The target was a DNA-binding protein from Faecalibacterium, possibly a single domain of it: MKRSKYASNQVRFGSIHDIYQRLQEEGYLISETALRSLVKAGAIHAFYHGKKALILYDEVLAYIKGSCSPEPAA

The starting binder was a nanobody, numbered here sequentially rather than by an antibody scheme: QVQLVESGGGLVQAGGSLRLSCAASGSISSIIYMGWYRQAPGKQRELVAAILYDGIIDYADSVKGRFTISRDNAKNTVYLQMNSLKPGDTAVYYCNLRAKYRGRYLAYWGQGTQVTVSS

The site included a helical stretch of the target around Ala34, Ser37, Leu38 and Ala41, its flanking loops, and a helix end at Tyr63 to Lys65 leading into Gly66. The binder's CDR2 loop lay along the first stretch, CDR1 touched target Leu38, Ala43 and Tyr63, and CDR3 met Ala41 and Gly42. Framework residues covered the helix end.

All structures and binding outcomes here were computed, and none came from an assay. Each trial mutated the best binder so far, called the incumbent.

## Trial 1: Positions 58 and 104

After mutation of Asp58 to Gln and Arg104 to Gly, predicted affinity stood below the incumbent's. Asp58 in CDR2 had hydrogen-bonded to target Tyr63 and the Ser31 backbone while resting against Ala34. Arg104 in CDR3 had no lasting contact. The variant could not be placed reliably, so its contacts were unknown, but a longer, uncharged glutamine may have fitted the aspartate's site poorly.

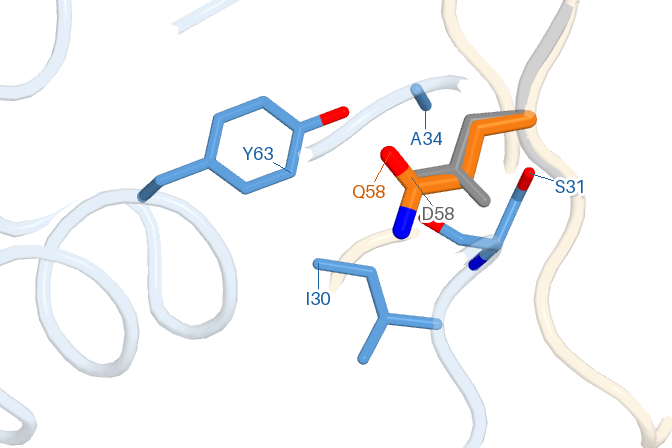
Asp58 to Gln, overlaid on the earlier pose, with the old side chain gray, the new one orange, and target Ile30, Ser31, Ala34 and Tyr63 blue. Throughout, dashed lines are the polar contacts of just the one model drawn; the discussion ignores those that don't recur across predictions.

## Trial 2: Positions 53 and 107

Tyr53 to Arg with Ala107 to Gly was predicted to reduce affinity. Tyr53 in CDR2 had leaned on target Ala41, while Ala107 in CDR3 only grazed target Ser69 to Glu71. No dependable pose emerged. A flexible, charged arginine may have covered the small, nonpolar Ala41 less well than a ring did, and glycine may have loosened CDR3.

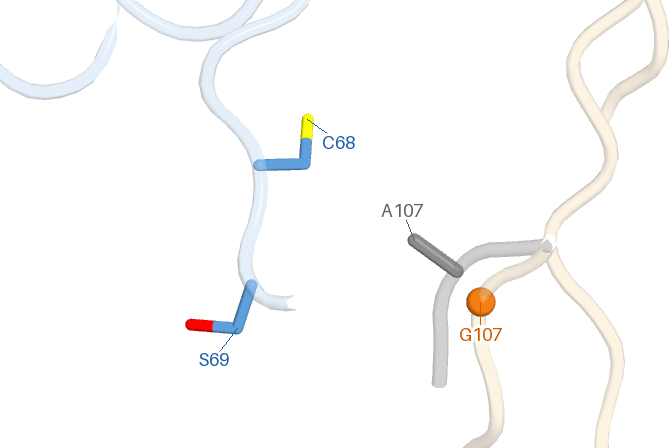
Ala107 to Gly, overlaid on the earlier pose, near target Cys68 and Ser69.

## Trial 3: Positions 58 and 107

Asp58 was changed to Asn and Ala107 to Val, and computed binding declined. Asparagine keeps aspartate's size but loses its charge and replaces an acceptor oxygen with a donor group, which could have disturbed the bonds to target Ser31 and Tyr63. With the new pose uncertain, the extra bulk at 107 could not be excluded as a cause.

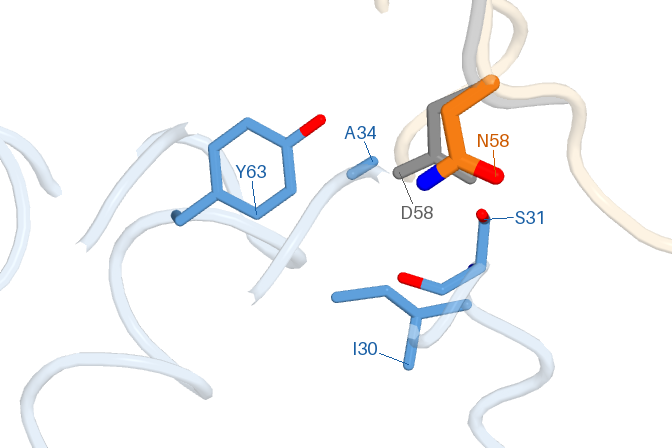
Asp58 to Asn, overlaid on the earlier pose, beside target Ser31, Ala34 and Tyr63.

## Trial 4: Positions 105 and 106

Tyr105 to Val and Leu106 to Thr were predicted to leave the binder holding less tightly. In CDR3, Tyr105 had hydrogen-bonded to the backbone of target Ala41 and Gly42, whereas Leu106 merely brushed Glu71 and Pro72. The new contacts were unresolved, but valine's side chain cannot form hydrogen bonds, a plausible cost beside exposed backbone.

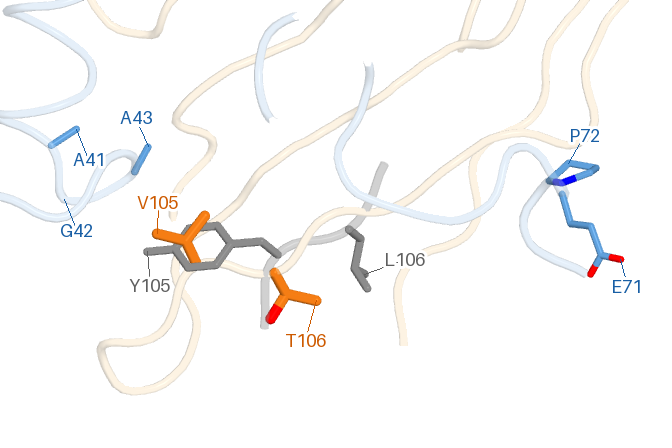
Tyr105 to Val and Leu106 to Thr, with target Ala41 to Ala43, Glu71 and Pro72.

## Trial 5: Positions 52 and 53

Swapping Leu52 to Ile and Tyr53 to Trp gave a weaker predicted binder. Leu52 in CDR2 had nestled against target Ala34, Ser37 and Leu38, with Tyr53 on Ala41. Although both mutations were conservative, the variant found no convincing placement. Isoleucine branches nearer the backbone and tryptophan is larger, so either might have spoiled the fit against the helix.

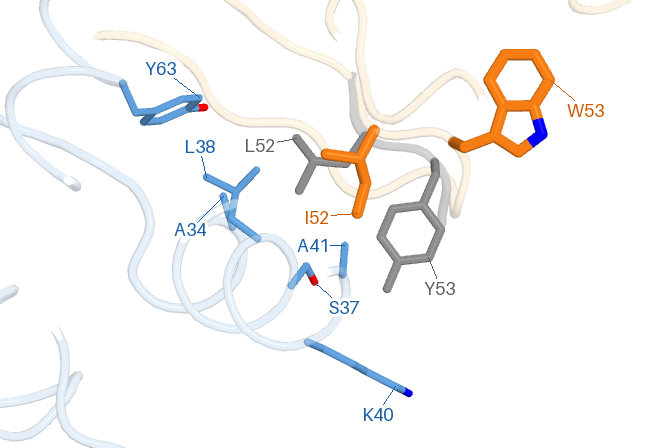
Leu52 to Ile and Tyr53 to Trp, overlaid on the earlier pose, against target Ala34, Ser37, Leu38 and Ala41.

## Trial 6: Positions 32 and 52

With Ile32 to Lys and Leu52 to Trp, the binder was expected to bind less strongly than the incumbent. Ile32 in CDR1 had made nonpolar contact with target Ala43. The resulting complex was uncertain, but lysine brought charge to that contact, and tryptophan may have been too big for leucine's place on the helix.

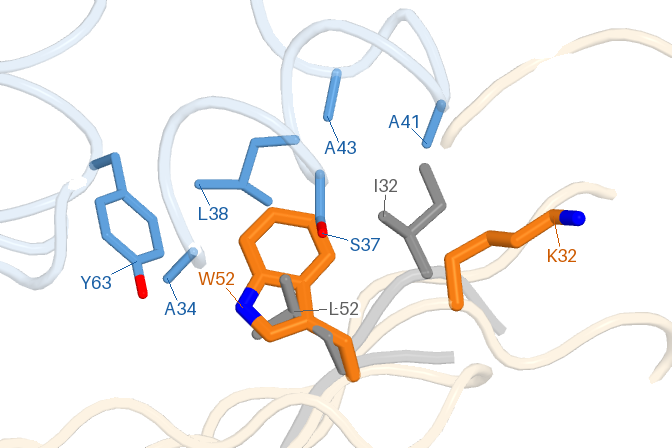
Leu52 to Trp and Ile32 to Lys, overlaid on the earlier pose, with target Ala34, Ser37, Leu38 and Ala43.

## Trial 7: Positions 53 and 98

Following Tyr53 to Ser and Arg98 to Lys, modelled affinity fell below the incumbent's. Arg98 in CDR3 had only skimmed target Ala43 and Cys68. Removing the ring that covered target Ala41 seemed the likelier cause, although there was no trustworthy pose to confirm it.

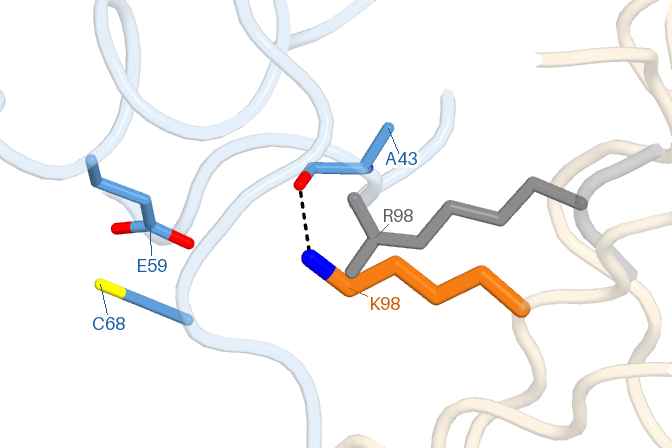
Arg98 to Lys, near target Ala43, Glu59 and Cys68.

## Trial 8: Positions 33 and 105

Tyr33 to Arg with Tyr105 to Asn was predicted to enhance affinity greatly, and both mutations entered the incumbent. In CDR1, Tyr33 had touched target Leu38 and Tyr63, and Arg33 kept only the Tyr63 contact. Where Tyr105 had bonded to the backbone of target Ala41 and Gly42, the shorter Asn105 lay against Ala43 and bonded to its backbone.

The whole pose also shifted. Binder Tyr37 moved its hydrogen bond from the backbone of target Tyr63 to that of Ile64, Leu47 reached target Leu29, and Tyr53 bonded to the target's Ser37 backbone. Binder Tyr37 and Arg45 lost their contacts with Gly66. The gain may have come from this resettling, and neither mutation could be credited alone.

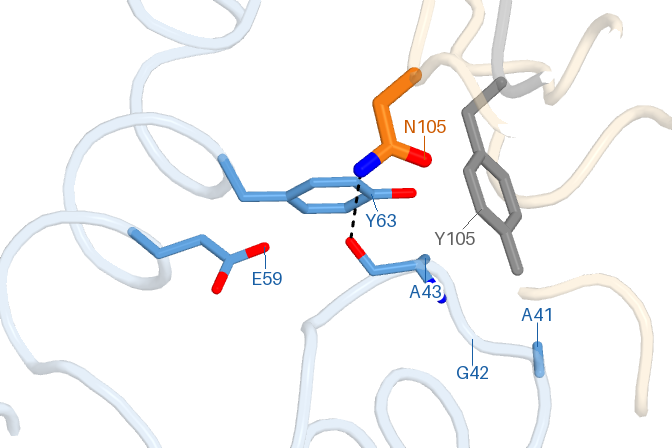
Tyr105 to Asn, with target Ala41 to Ala43, Glu59 and Tyr63.

## Trial 9: Positions 98 and 105

Arg98 was mutated to Tyr and Asn105 to Ile, and predicted binding declined steeply. In the shifted pose, Arg98 had rested on target Tyr63 and bonded to the Tyr63 and Ser67 backbone. The variant's own pose was unclear. Isoleucine's side chain could not replace asparagine's bond to target Ala43, and a rigid tyrosine may have missed arginine's partners.

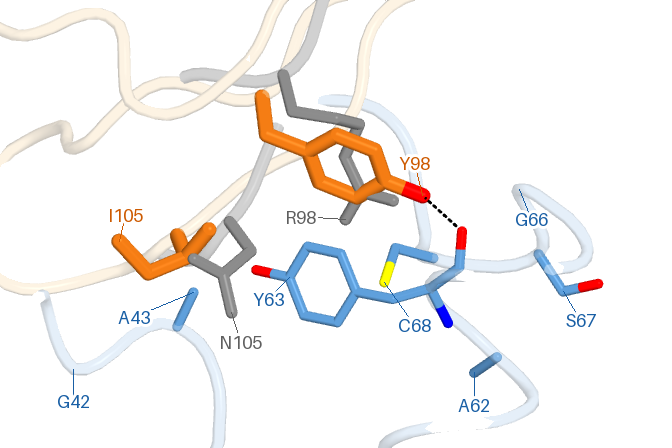
Arg98 to Tyr and Asn105 to Ile, with target Ala43, Tyr63, Gly66 and Ser67.

## Trial 10: Positions 52 and 58

Leu52 to Phe and Asp58 to Ile left the binder attached far less tightly in the prediction. Leu52 had sat against target Ala34 and Leu38, while Asp58 had touched Leu29 and bonded to both the side chain and backbone of Ser31. No reliable complex formed. Isoleucine presumably left the serine without its polar partner, and phenylalanine may have crowded the helix.

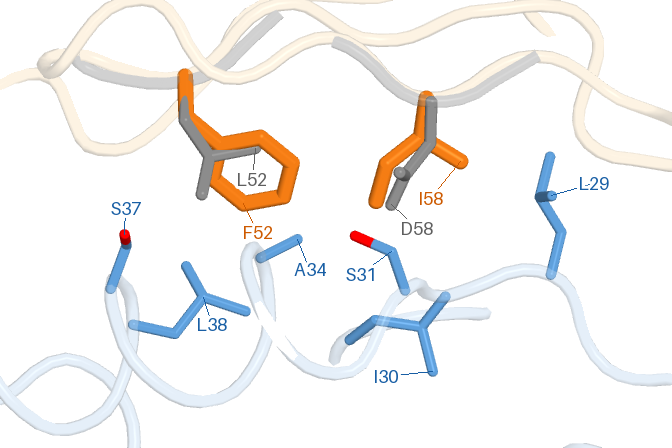
Asp58 to Ile and Leu52 to Phe, overlaid on the earlier pose, with target Leu29, Ser31, Ala34 and Leu38.

## Trial 11: Positions 57 and 105

Changing Ile57 to Thr and Asn105 to Tyr produced a much weaker predicted binder. Ile57 in CDR2 had no persistent target contact, and the variant's contacts could not be established. Tyrosine, the original residue at 105, may have been too large for asparagine's place against target Ala43, though an indirect effect of Thr57 remained possible.

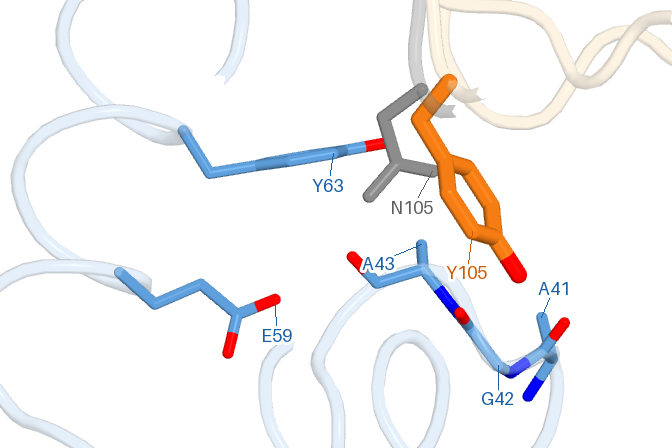
Asn105 to Tyr, overlaid on the earlier pose, near target Ala41 to Ala43 and Tyr63.

## Trial 12: Positions 33 and 52

The binder carrying Arg33 to Phe and Leu52 to Ile was expected to bind far more weakly than the incumbent. Arg33 had lain against target Tyr63, and Leu52 against Ala34 and Leu38. Without a credible new pose, the cause stayed open: a ring at 33 may have opposed the shifted arrangement, or isoleucine may have fitted the helix poorly.

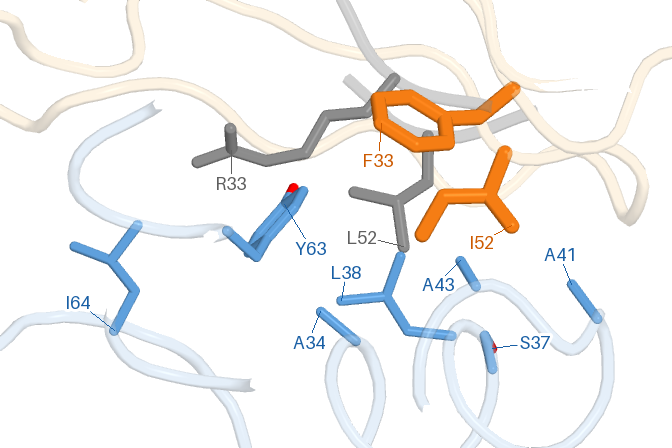
Leu52 to Ile and Arg33 to Phe, with target Ala34, Leu38, Tyr63 and Ile64.

## Trial 13: Positions 54 and 58

After Asp54 to His and Asp58 to Asn, computed affinity stood far below the incumbent's. These CDR2 aspartates had hydrogen-bonded to target Ser37 and Ser31, respectively. Carboxylates are strong acceptors for serine hydroxyls, and the replacements may have been poorer partners, though their placement was too uncertain to tell.

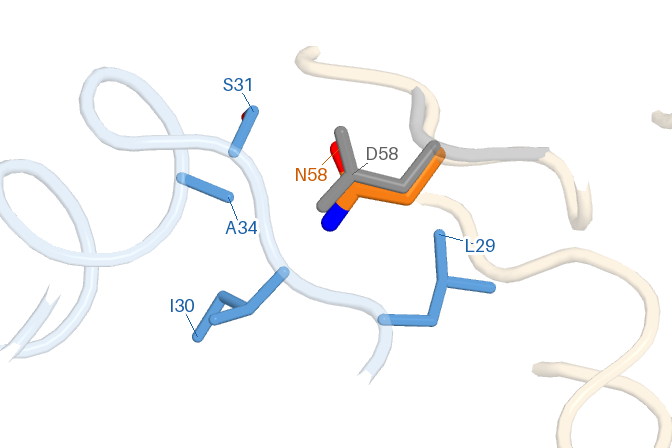
Asp58 to Asn, overlaid on the earlier pose, beside target Leu29 to Ser31 and Ala34.

## Trial 14: Positions 30 and 98

Ser30 to Arg with Arg98 to Gln was predicted to enhance affinity, and both were carried forward. Ser30 in CDR1 had made no stable contact, whereas the longer Arg30 hydrogen-bonded to the backbone of target Ala41. Gln98 preserved arginine's bonds to the target's Tyr63 and Ser67 backbone and added packing against Gly66.

Nearby, binder Arg33 gained a bond to the Tyr63 backbone, and Tyr37 and Asn96 to that of Gly66. Binder Lys100 and Trp109 lost backbone bonds to Ala41 and Gly66, respectively. The smaller glutamine may have let its neighbours close around the helix end, but its contribution could not be separated from that of Arg30.

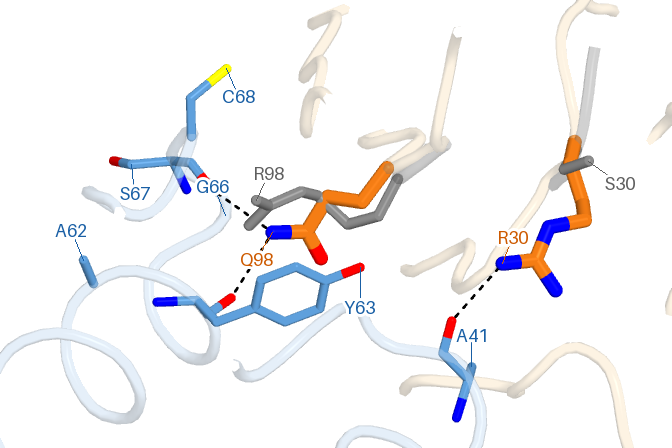
Arg98 to Gln and Ser30 to Arg, with target Ala41, Tyr63, Gly66 and Ser67.

## Trial 15: Positions 30 and 52

Arg30 was changed to Met and Leu52 to Ser, and modelled binding dropped sharply. The variant had no well-defined pose. Methionine's side chain could not donate arginine's hydrogen bond to target Ala41, and a small, polar serine probably left target Ala34 and Leu38 poorly covered.

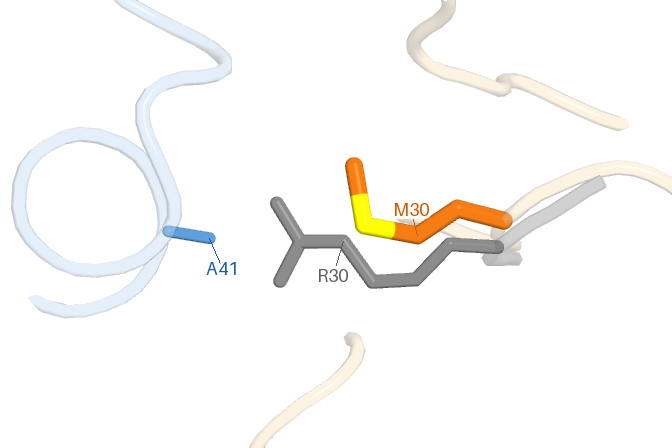
Arg30 to Met, overlaid on the earlier pose, beside target Ala41.

## Trial 16: Positions 100 and 101

Lys100 to Leu and Tyr101 to Asp were predicted to leave binding about as tight as before, so the incumbent stayed. In CDR3, Leu100 kept lysine's packing against target Gly42 but lost the hydrogen bond to its backbone. Position 101 had no consistent contact either way. That bond apparently mattered little, or its loss was offset.

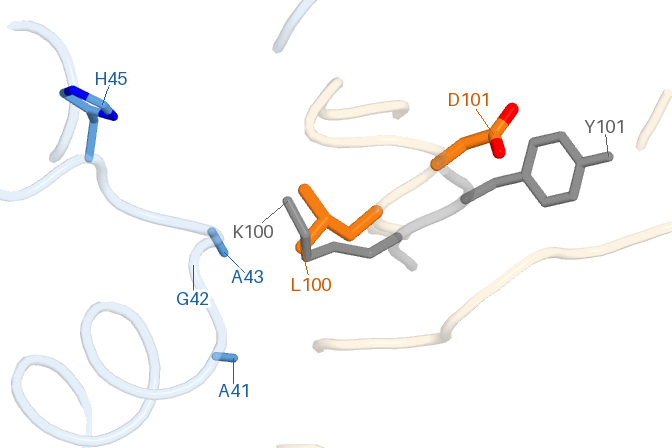
Lys100 to Leu and Tyr101 to Asp, near target Ala41 to Ala43 and His45.

## What the predictions favored

The best design came from trial 14 and combined Ser30 to Arg, Tyr33 to Arg, Arg98 to Gln and Tyr105 to Asn. It had a confidently modelled interface and far better predicted binding than the starting nanobody.

Its sequence was: QVQLVESGGGLVQAGGSLRLSCAASGSISRIIRMGWYRQAPGKQRELVAAILYDGIIDYADSVKGRFTISRDNAKNTVYLQMNSLKPGDTAVYYCNLQAKYRGRNLAYWGQGTQVTVSS

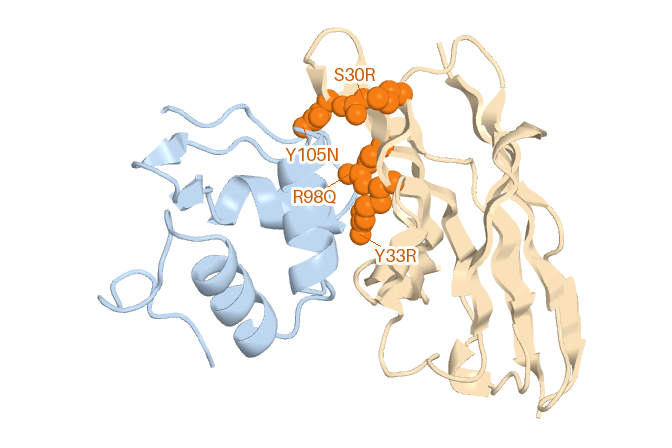
The final complex, with the target pale blue, the binder pale orange, and side chains that differ from the start as orange spheres.

Because mutations came in pairs, preferences at single positions remained inferences. Along the target's Ser31 to Ala41 stretch, the predictions favored the original CDR2: leucine at 52 against Ala34 and Leu38, tyrosine at 53 over Ala41, and aspartates at 54 and 58 facing the serines. Every variant that altered one of these fared worse, even with conservative replacements.

Elsewhere the target largely offered backbone, at Ala41 to Ala43 and Tyr63 to Ser67. There the predictions favored hydrogen-bond donors of suitable reach: arginine at binder positions 30 and 33, glutamine at 98 and asparagine at 105, supported by Tyr37 and Asn96. Positions 100 and 101 appeared tolerant. The predictions argued against reshaping Leu52 or Tyr53, neutralizing the CDR2 aspartates, putting nonpolar side chains at 30 or 105, and placing aromatic rings at 33, 98 or 105.